# Fitting an antibody to a charged patch on an ankyrin repeat protein

Charged protein surfaces are awkward to bind. Their side chains are already comfortable in water, and a binder must repay the cost of displacing that water with well-placed polar partners or close packing. This site, on an ankyrin repeat protein from Ancylostoma, mixes lysine and arginine with acidic loops and scattered hydrophobic groups. The binder is an antibody Fv.

Target sequence: MVDQQDNNQETPMHLVCHNGYMEAVSLLHEFGARLDILDEEERVSLHRAASEGQTAVVRQLVKWDKRLMVHKDEHGNTPLHLAAEYGKGLCYE

Starting antibody: VH: EVQLQQSGAELVRAGSSVKMSCKASGYTSTKYFMNWVKQRPGQGLEWIGYIYVKSGKTKYNEKFKGKTTLTVDKSSSTAYMQLRSLTSEDSAVYFCAREELINLLRTMVYWGQGTTLTVSS VL: DIQMTQTTSSLSASLGDRVTISCRASQDIIYALNWYQQKPDGTVKLLIYYADYLLSGVPSRFSGSGSGTDYSLTISNLEQEDIATYFCQQYVGYPETFGGGTKLEIK

Folding the sequences together gives this model.
Amino acid sequence: MVDQQDNNQETPMHLVCHNGYMEAVSLLHEFGARLDILDEEERVSLHRAASEGQTAVVRQLVKWDKRLMVHKDEHGNTPLHLAAEYGKGLCYE
Amino acid sequence: EVQLQQSGAELVRAGSSVKMSCKASGYTSTKYFMNWVKQRPGQGLEWIGYIYVKSGKTKYNEKFKGKTTLTVDKSSSTAYMQLRSLTSEDSAVYFCAREELINLLRTMVYWGQGTTLTVSS
Amino acid sequence: DIQMTQTTSSLSASLGDRVTISCRASQDIIYALNWYQQKPDGTVKLLIYYADYLLSGVPSRFSGSGSGTDYSLTISNLEQEDIATYFCQQYVGYPETFGGGTKLEIK
Repeated sequence: MVDQQDNNQETPMHLVCHNGYMEAVSLLHEFGARLDILDEEERVSLHRAASEGQTAVVRQLVKWDKRLMVHKDEHGNTPLHLAAEYGKGLCYE
Repeated sequence: EVQLQQSGAELVRAGSSVKMSCKASGYTSTKYFMNWVKQRPGQGLEWIGYIYVKSGKTKYNEKFKGKTTLTVDKSSSTAYMQLRSLTSEDSAVYFCAREELINLLRTMVYWGQGTTLTVSS
Repeated sequence: DIQMTQTTSSLSASLGDRVTISCRASQDIIYALNWYQQKPDGTVKLLIYYADYLLSGVPSRFSGSGSGTDYSLTISNLEQEDIATYFCQQYVGYPETFGGGTKLEIK
């Protein structure tokens, strides 16, 4: 249930990380939500937070386990790559 | 424990194709990546690509695109690699390597014994 | 592509020695580095993952270290069974790439 994947292979954790819902992230983690489940783009929930610039979520996930930063999505992007791309977008306005 | 058994050595003519296999045994799900790795004599290891067994989705090292086709038969737990338009450069030992999650990390933990391919002119 | 370099292609040492095998990446790989052992019969086994985590069942005389672009495998108290070629491999970028290998011999 906590890790139930939808049609895009996303878990509840992917969704709350994408949207930056910090209280829900913490609650799901407390109930044993896994951080290493891949969606259909081969992304862990940390990728979703990073691609949307959800800085507080990124910081919390890395604090729980920094090894999550080495996961590659299907395009070869780590969460770090996605976070950097988000920052470049902001700089170029 | 997962074990990978690869098909036997192949001697084939240049210009032809070959298809080799990698059969997984033990407790396995279909939610895993099977990688393939090339080792030419006296040389290092080259990553060829992977296939995600559940979906059949593949990713190739660009160097091997067009040369290689990865497939899987889920019912027999067997992954296949086809190499086409063989040349002497394809003579090598080919390994399959199954990923496992260890401490949240995708890691090539289980390796087959290798299949030796010799391409004759 | 991320280039992985093992500058020492072969290494000779005595039983009981401590040896260190180096691996350098062309860019920061953030600990996403594995070490593999290939025995003379061709068998490949994972020894160390995430730079310094020892796989269950691997002797504790093996250890990994490093960060950024520079990583090392250390074998303490060298034993006869450690005759092998050792490869590093990065997995932070596609294609995943291996070092050229370091062949270890016991004199």

The structures and binding outcomes here are computational estimates, and none has been measured. Numbering is sequential along each chain. Antibody residues are labelled heavy or light, and all others belong to the target. Each mutant is compared with the baseline, the best design up to that point.

## The helical edge at Arg67 and Val70

Changing light alanine 32 to tyrosine is expected to reduce affinity sharply. The alanine in this CDR1 position rests against Val70, and the mutant cannot be placed on the target with confidence. There may be no room for a ring.

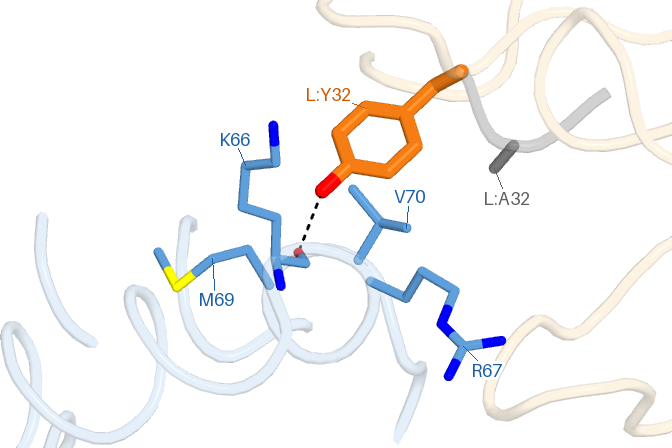
Light alanine 32 to tyrosine near Lys66, Arg67, Met69 and Val70, with the old side chain gray, the new one orange and the target blue. Here and below, any dashes link polar atoms that lie close in one sampled model; only those that persist from model to model count as bonds in the text.

Heavy asparagine 103 to tryptophan, paired with light glycine 93 to arginine, is predicted to be damaging. In these CDR3 positions, the asparagine touches Arg67 and the glycine grazes Lys72. The mutant's pose is uncertain, so added bulk and charge repulsion are only suspects.

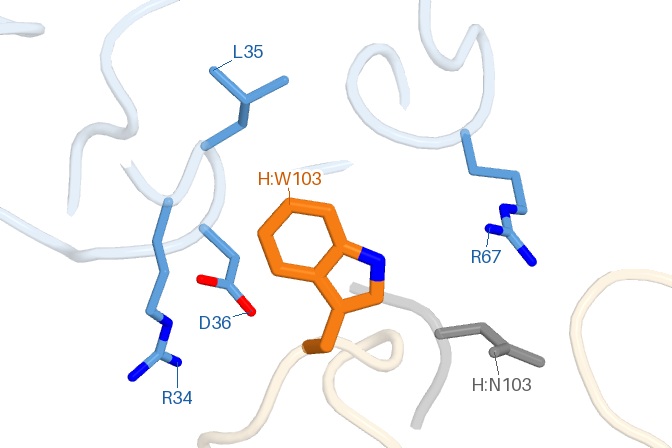
Heavy asparagine 103 to tryptophan, overlaid on the earlier pose near Asp36 and Arg67.

Heavy leucine 105 to valine is predicted to be tolerated. Both side chains lie against Arg67, so the extra carbon seems dispensable. Elsewhere, heavy Asn103 gains a backbone hydrogen bond with Arg67, while heavy Arg106 loses its salt bridge to Glu42. The baseline stays.

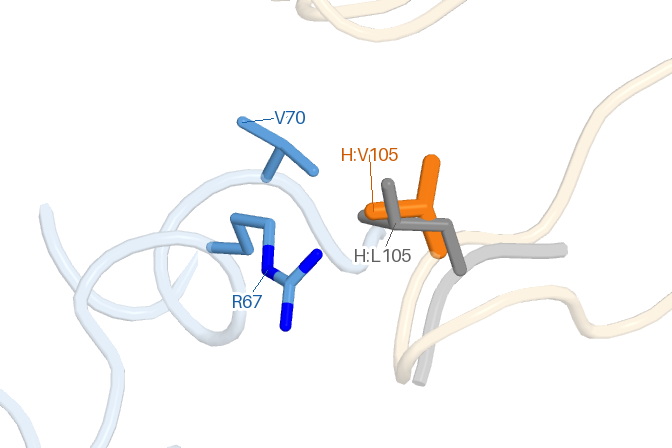
Heavy leucine 105 to valine beside Arg67 and Val70.

With light tyrosine 53 to arginine, the modelled interaction gets stronger. The CDR2 tyrosine leans on Arg67, yet the arginine finds no lasting partner, so local contacts do not explain the gain. The pose shifts, however. Heavy Phe33 moves from Leu38 and Glu42 to Glu74 and Gly76, and heavy Tyr52 replaces heavy Tyr50 in hydrogen bonding to Glu42. This mutant becomes the baseline.

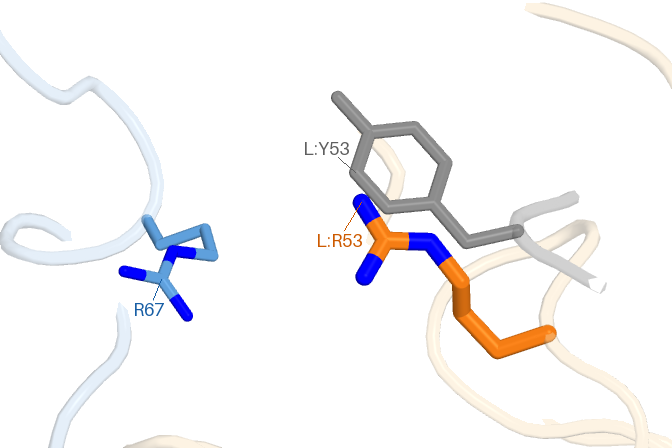
Light tyrosine 53 to arginine beside Arg67.

## The Lys72 loop and nearby Lys66

Heavy phenylalanine 33 to lysine together with heavy lysine 57 to glutamine is expected to hurt badly. In the baseline, the CDR1 ring covers Glu74 and Gly76, and the CDR2 lysine hydrogen bonds to His75. The mutant has no reliable pose. Losing the ring is a plausible cause, though the two effects cannot be separated.

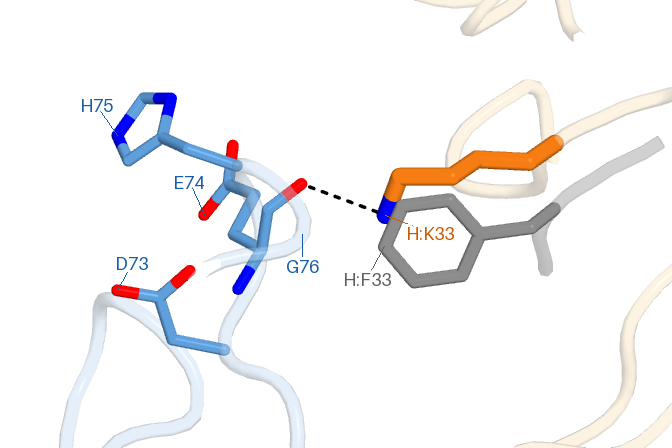
Heavy phenylalanine 33 to lysine beside Asp73, Glu74, His75 and Gly76.

Two CDR3 mutations, heavy glutamate 99 to tyrosine and heavy leucine 104 to serine, are predicted to weaken binding. The glutamate's salt bridge with Lys72 gives way to a glancing contact. Serine keeps the backbone hydrogen bond with His71 but loses leucine's packing against Asp36, Val44 and His71. Either loss could matter.

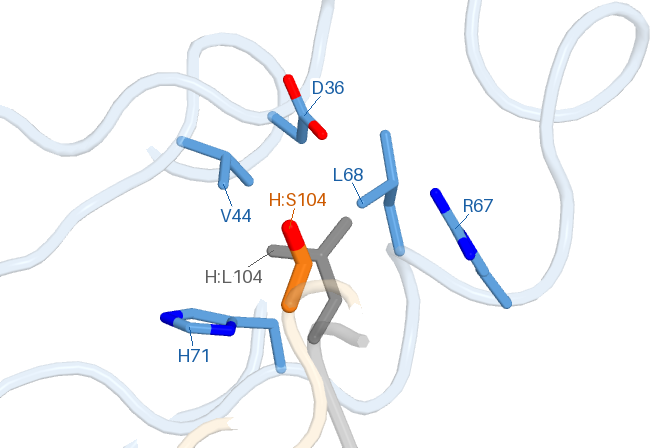
Heavy leucine 104 to serine among Asp36, Val44, Arg67, Leu68 and His71.

Light tyrosine 31 to glutamate, combined with light glutamate 96 to tyrosine, is expected to enhance affinity. Where the old tyrosine only brushes Lys66, light Glu31 forms a salt bridge. At light 96, a salt bridge with Lys72 becomes a hydrogen bond. Both lysines now have polar partners, which may explain the gain, and the pair joins the baseline.

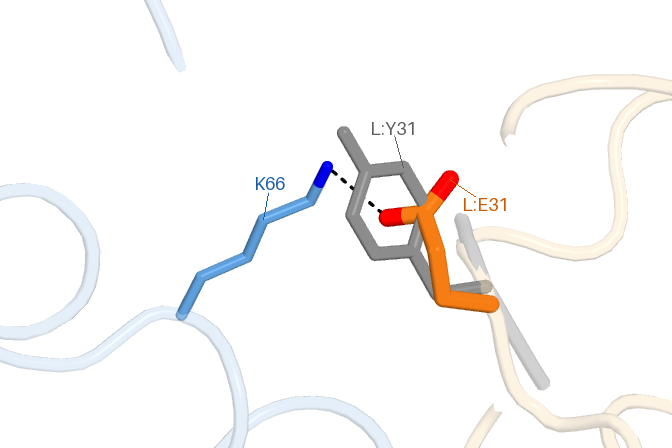
Light tyrosine 31 to glutamate beside Lys66.

## Light-chain contacts around Val70

The modelled interaction gets much weaker with light isoleucine 30 to aspartate. The aspartate makes a salt bridge with Lys66, but isoleucine's contact with Val70 disappears. With light Glu31 already serving that lysine, another acid probably offers too little in exchange for hydrophobic packing.

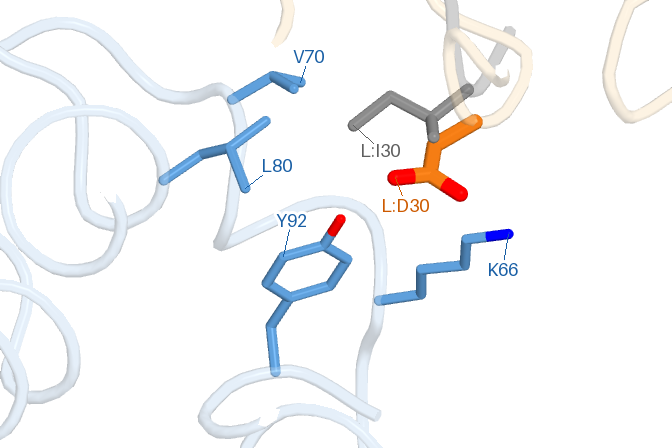
Light isoleucine 30 to aspartate near Lys66, Val70 and Leu80.

Heavy lysine 57 to asparagine plus light tyrosine 91 to phenylalanine is predicted to be advantageous. The lysine's faint contact with His75 goes, as does the hydrogen bond from heavy Tyr52 to Glu42, while either ring at light 91 sits against Val70. Dropping a hydroxyl may suit that nonpolar neighbour, but the contacts give no clear explanation. Both mutations are carried forward.

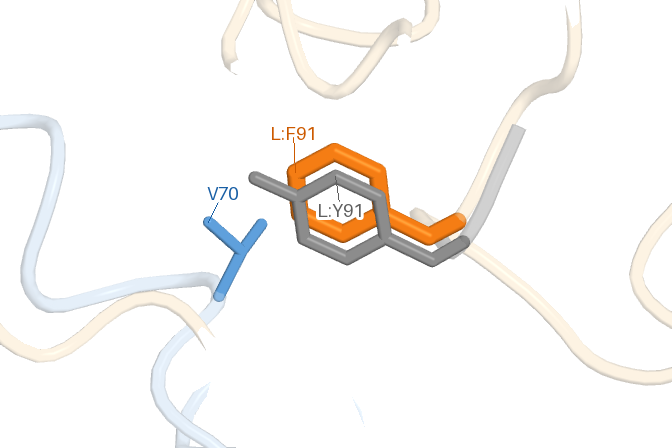
Light tyrosine 91 to phenylalanine beside Val70.

Mutating heavy lysine 54 to tyrosine and light tyrosine 50 to arginine is predicted to weaken binding greatly. The first removes a CDR2 salt bridge with Glu74. The second keeps contact with Arg67 but presses a positive charge against it. Heavy Leu104 also slips off Val44 and His71, so the damage may have several sources.

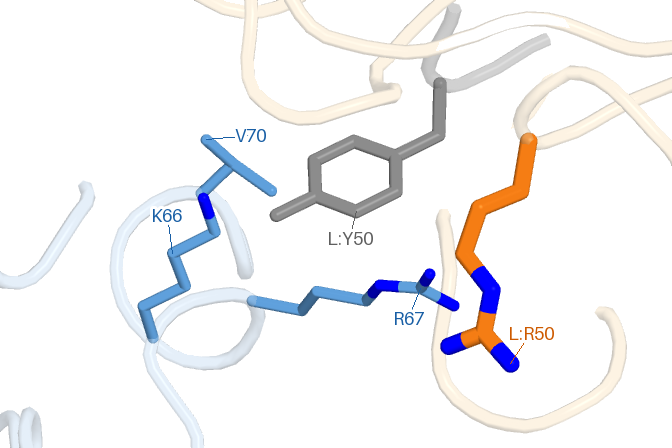
Light tyrosine 50 to arginine near Lys66, Arg67 and Val70.

## Heavy CDR3 at Glu42 and His71

Heavy valine 53 to proline with heavy arginine 106 to tyrosine is expected to hurt. Neither residue at heavy 53 holds a contact with the target. The arginine forms a salt bridge with Glu42, hydrogen bonds to the Lys72 backbone and packs along that lysine. Tyrosine keeps the packing, but its only polar link is a hydrogen bond to Glu42.

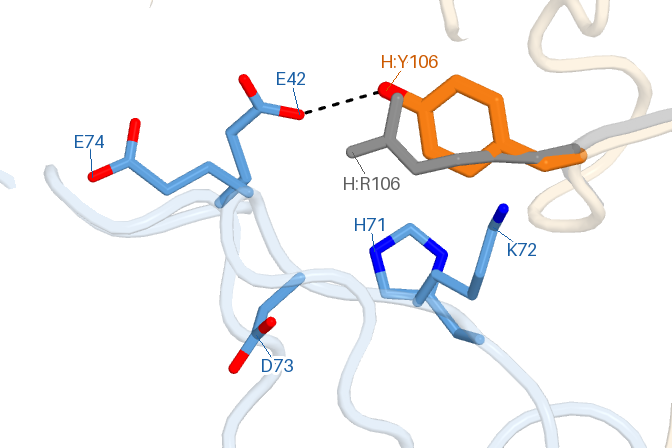
Heavy arginine 106 to tyrosine near Glu42, Lys72 and Glu74.

When heavy arginine 106 to tyrosine comes with heavy threonine 107 to alanine, predicted affinity is essentially unchanged. The tyrosine only packs against Lys72, and heavy 107 has no stable contact before or after. Heavy Tyr52 and heavy Lys54 take up Glu42, perhaps compensating. The arginine thus looks replaceable in some settings, and the proline may account for the previous loss. The baseline is retained.

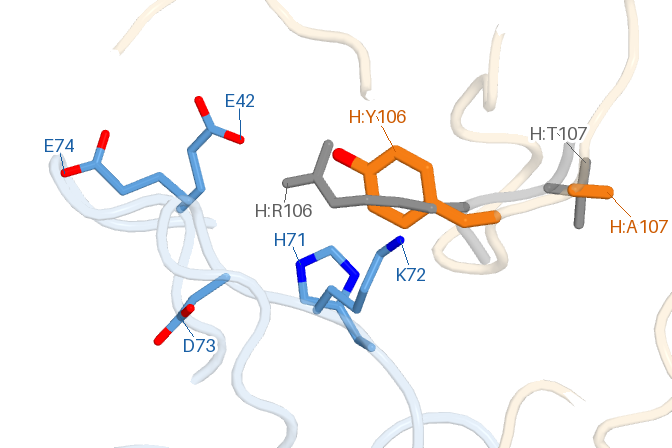
Heavy arginine 106 to tyrosine and heavy threonine 107 to alanine near Glu42, His71 and Lys72.

Heavy asparagine 103 to glycine alongside heavy leucine 104 to isoleucine is expected to neither help nor hurt. Glycine loses the backbone hydrogen bond with Arg67. Isoleucine keeps Asp36 and His71 and trades Val44 for Arg67 and Leu68, suggesting that either branched hydrophobe can fill this spot. Neither mutation is adopted.

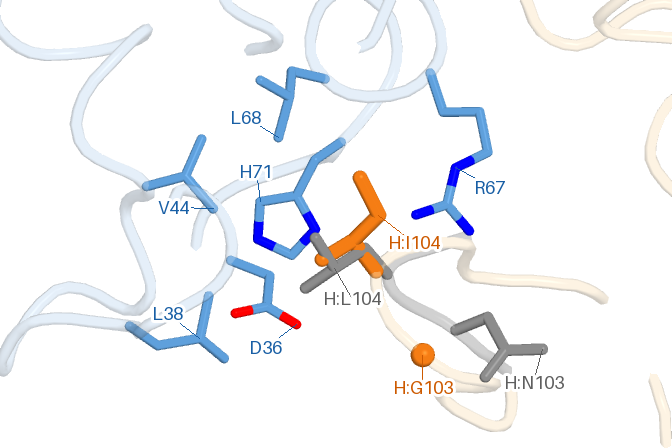
Heavy leucine 104 to isoleucine and heavy asparagine 103 to glycine near Asp36, Val44, Arg67, Leu68 and His71.

## The rings around Glu74 and Gly76

Heavy tyrosine 52 to arginine and light tyrosine 94 to glutamine are together expected to reduce affinity. The arginine keeps tyrosine's packing on Glu74 and adds salt bridges to it and Glu42, but heavy Phe33 and heavy Lys54 lose their hold on Glu74. The glutamine gives up tyrosine's hydrogen bond to the Gly76 backbone and its contact with His81. The new charge pairs apparently cannot cover these losses.

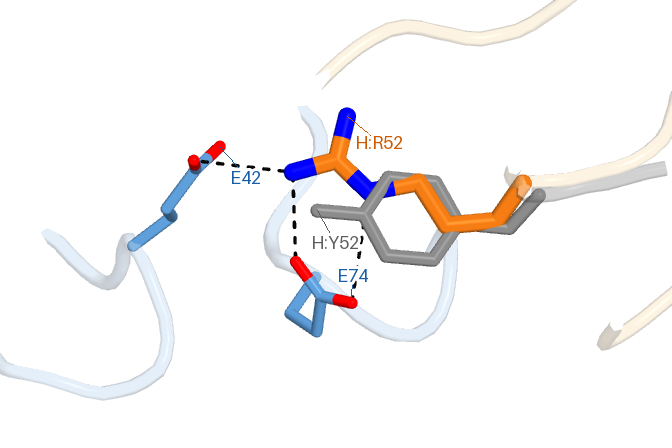
Heavy tyrosine 52 to arginine near Glu42 and Glu74.

Swapping heavy tyrosine 32 to histidine leaves the modelled interaction about the same. Neither side chain at this CDR1 position consistently reaches the target, and the baseline stands.

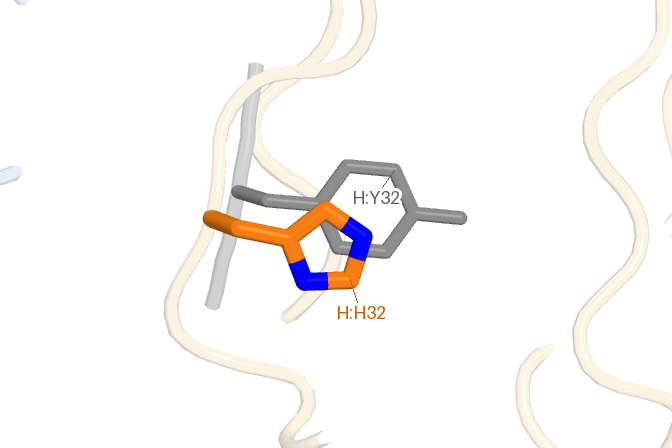
Heavy tyrosine 32 to histidine, with no target residue close enough to draw.

Heavy phenylalanine 33 to serine, made with light tyrosine 96 to histidine, is predicted to be severely damaging. Histidine preserves the hydrogen bond to Lys72, but serine replaces none of the ring's packing across Lys72, Glu74 and Gly76. Heavy Leu104 also loses packing. Suspicion again falls on removing the phenylalanine, although it is never mutated alone.

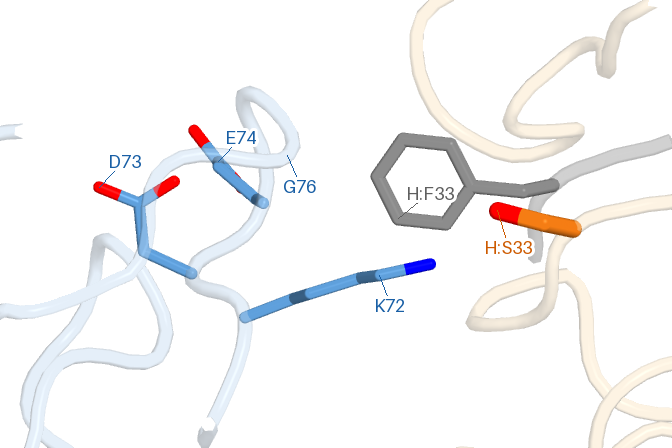
Heavy phenylalanine 33 to serine beside Lys72, Asp73, Glu74 and Gly76.

## What the site asks for

The best design carries heavy Asn57 with light Glu31, Arg53, Phe91 and Tyr96. It is predicted to bind far more strongly than the starting antibody, with moderate confidence in the modelled interface.

Final antibody: VH: EVQLQQSGAELVRAGSSVKMSCKASGYTSTKYFMNWVKQRPGQGLEWIGYIYVKSGNTKYNEKFKGKTTLTVDKSSSTAYMQLRSLTSEDSAVYFCAREELINLLRTMVYWGQGTTLTVSS VL: DIQMTQTTSSLSASLGDRVTISCRASQDIIEALNWYQQKPDGTVKLLIYYADRLLSGVPSRFSGSGSGTDYSLTISNLEQEDIATYFCQQFVGYPYTFGGGTKLEIK

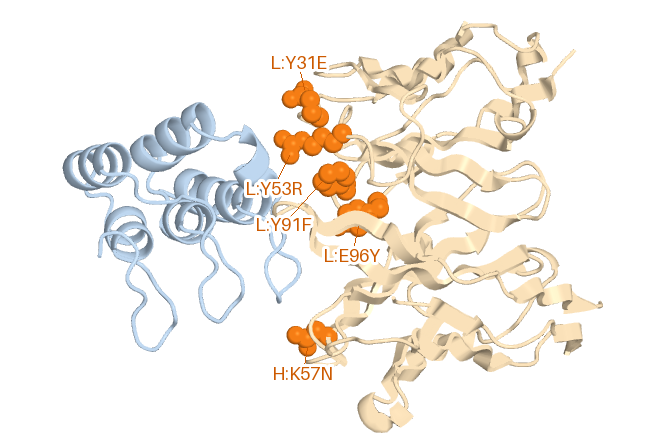
The final complex, with the target pale blue, the antibody pale orange and side chains that differ from the start as orange spheres.

The predictions favor nonpolar packing surrounded by matched charges. That means a ring at heavy 33 over the Lys72 loop, a branched hydrophobe at heavy 104 against His71, and light Ile30 and Phe91 on Val70. Tyrosines suit light 50 beside Arg67 and light 94 beside Gly76 and His81.

Among the polar contacts, Lys66 pairs with light Glu31, Lys72 with heavy Glu99 and light Tyr96, and Glu74 with heavy Lys54. Heavy Arg106 serves Glu42, though neighbours may stand in for it. Much of this evidence comes from paired mutations, so individual contributions remain uncertain.

The models argue against bulk at light 32 and against giving up packing to gain a salt bridge. Positive charge near Arg67 depends on placement: arginine is favored at light 53 despite lying close by, but looks risky at light 50, where it presses directly on that side chain.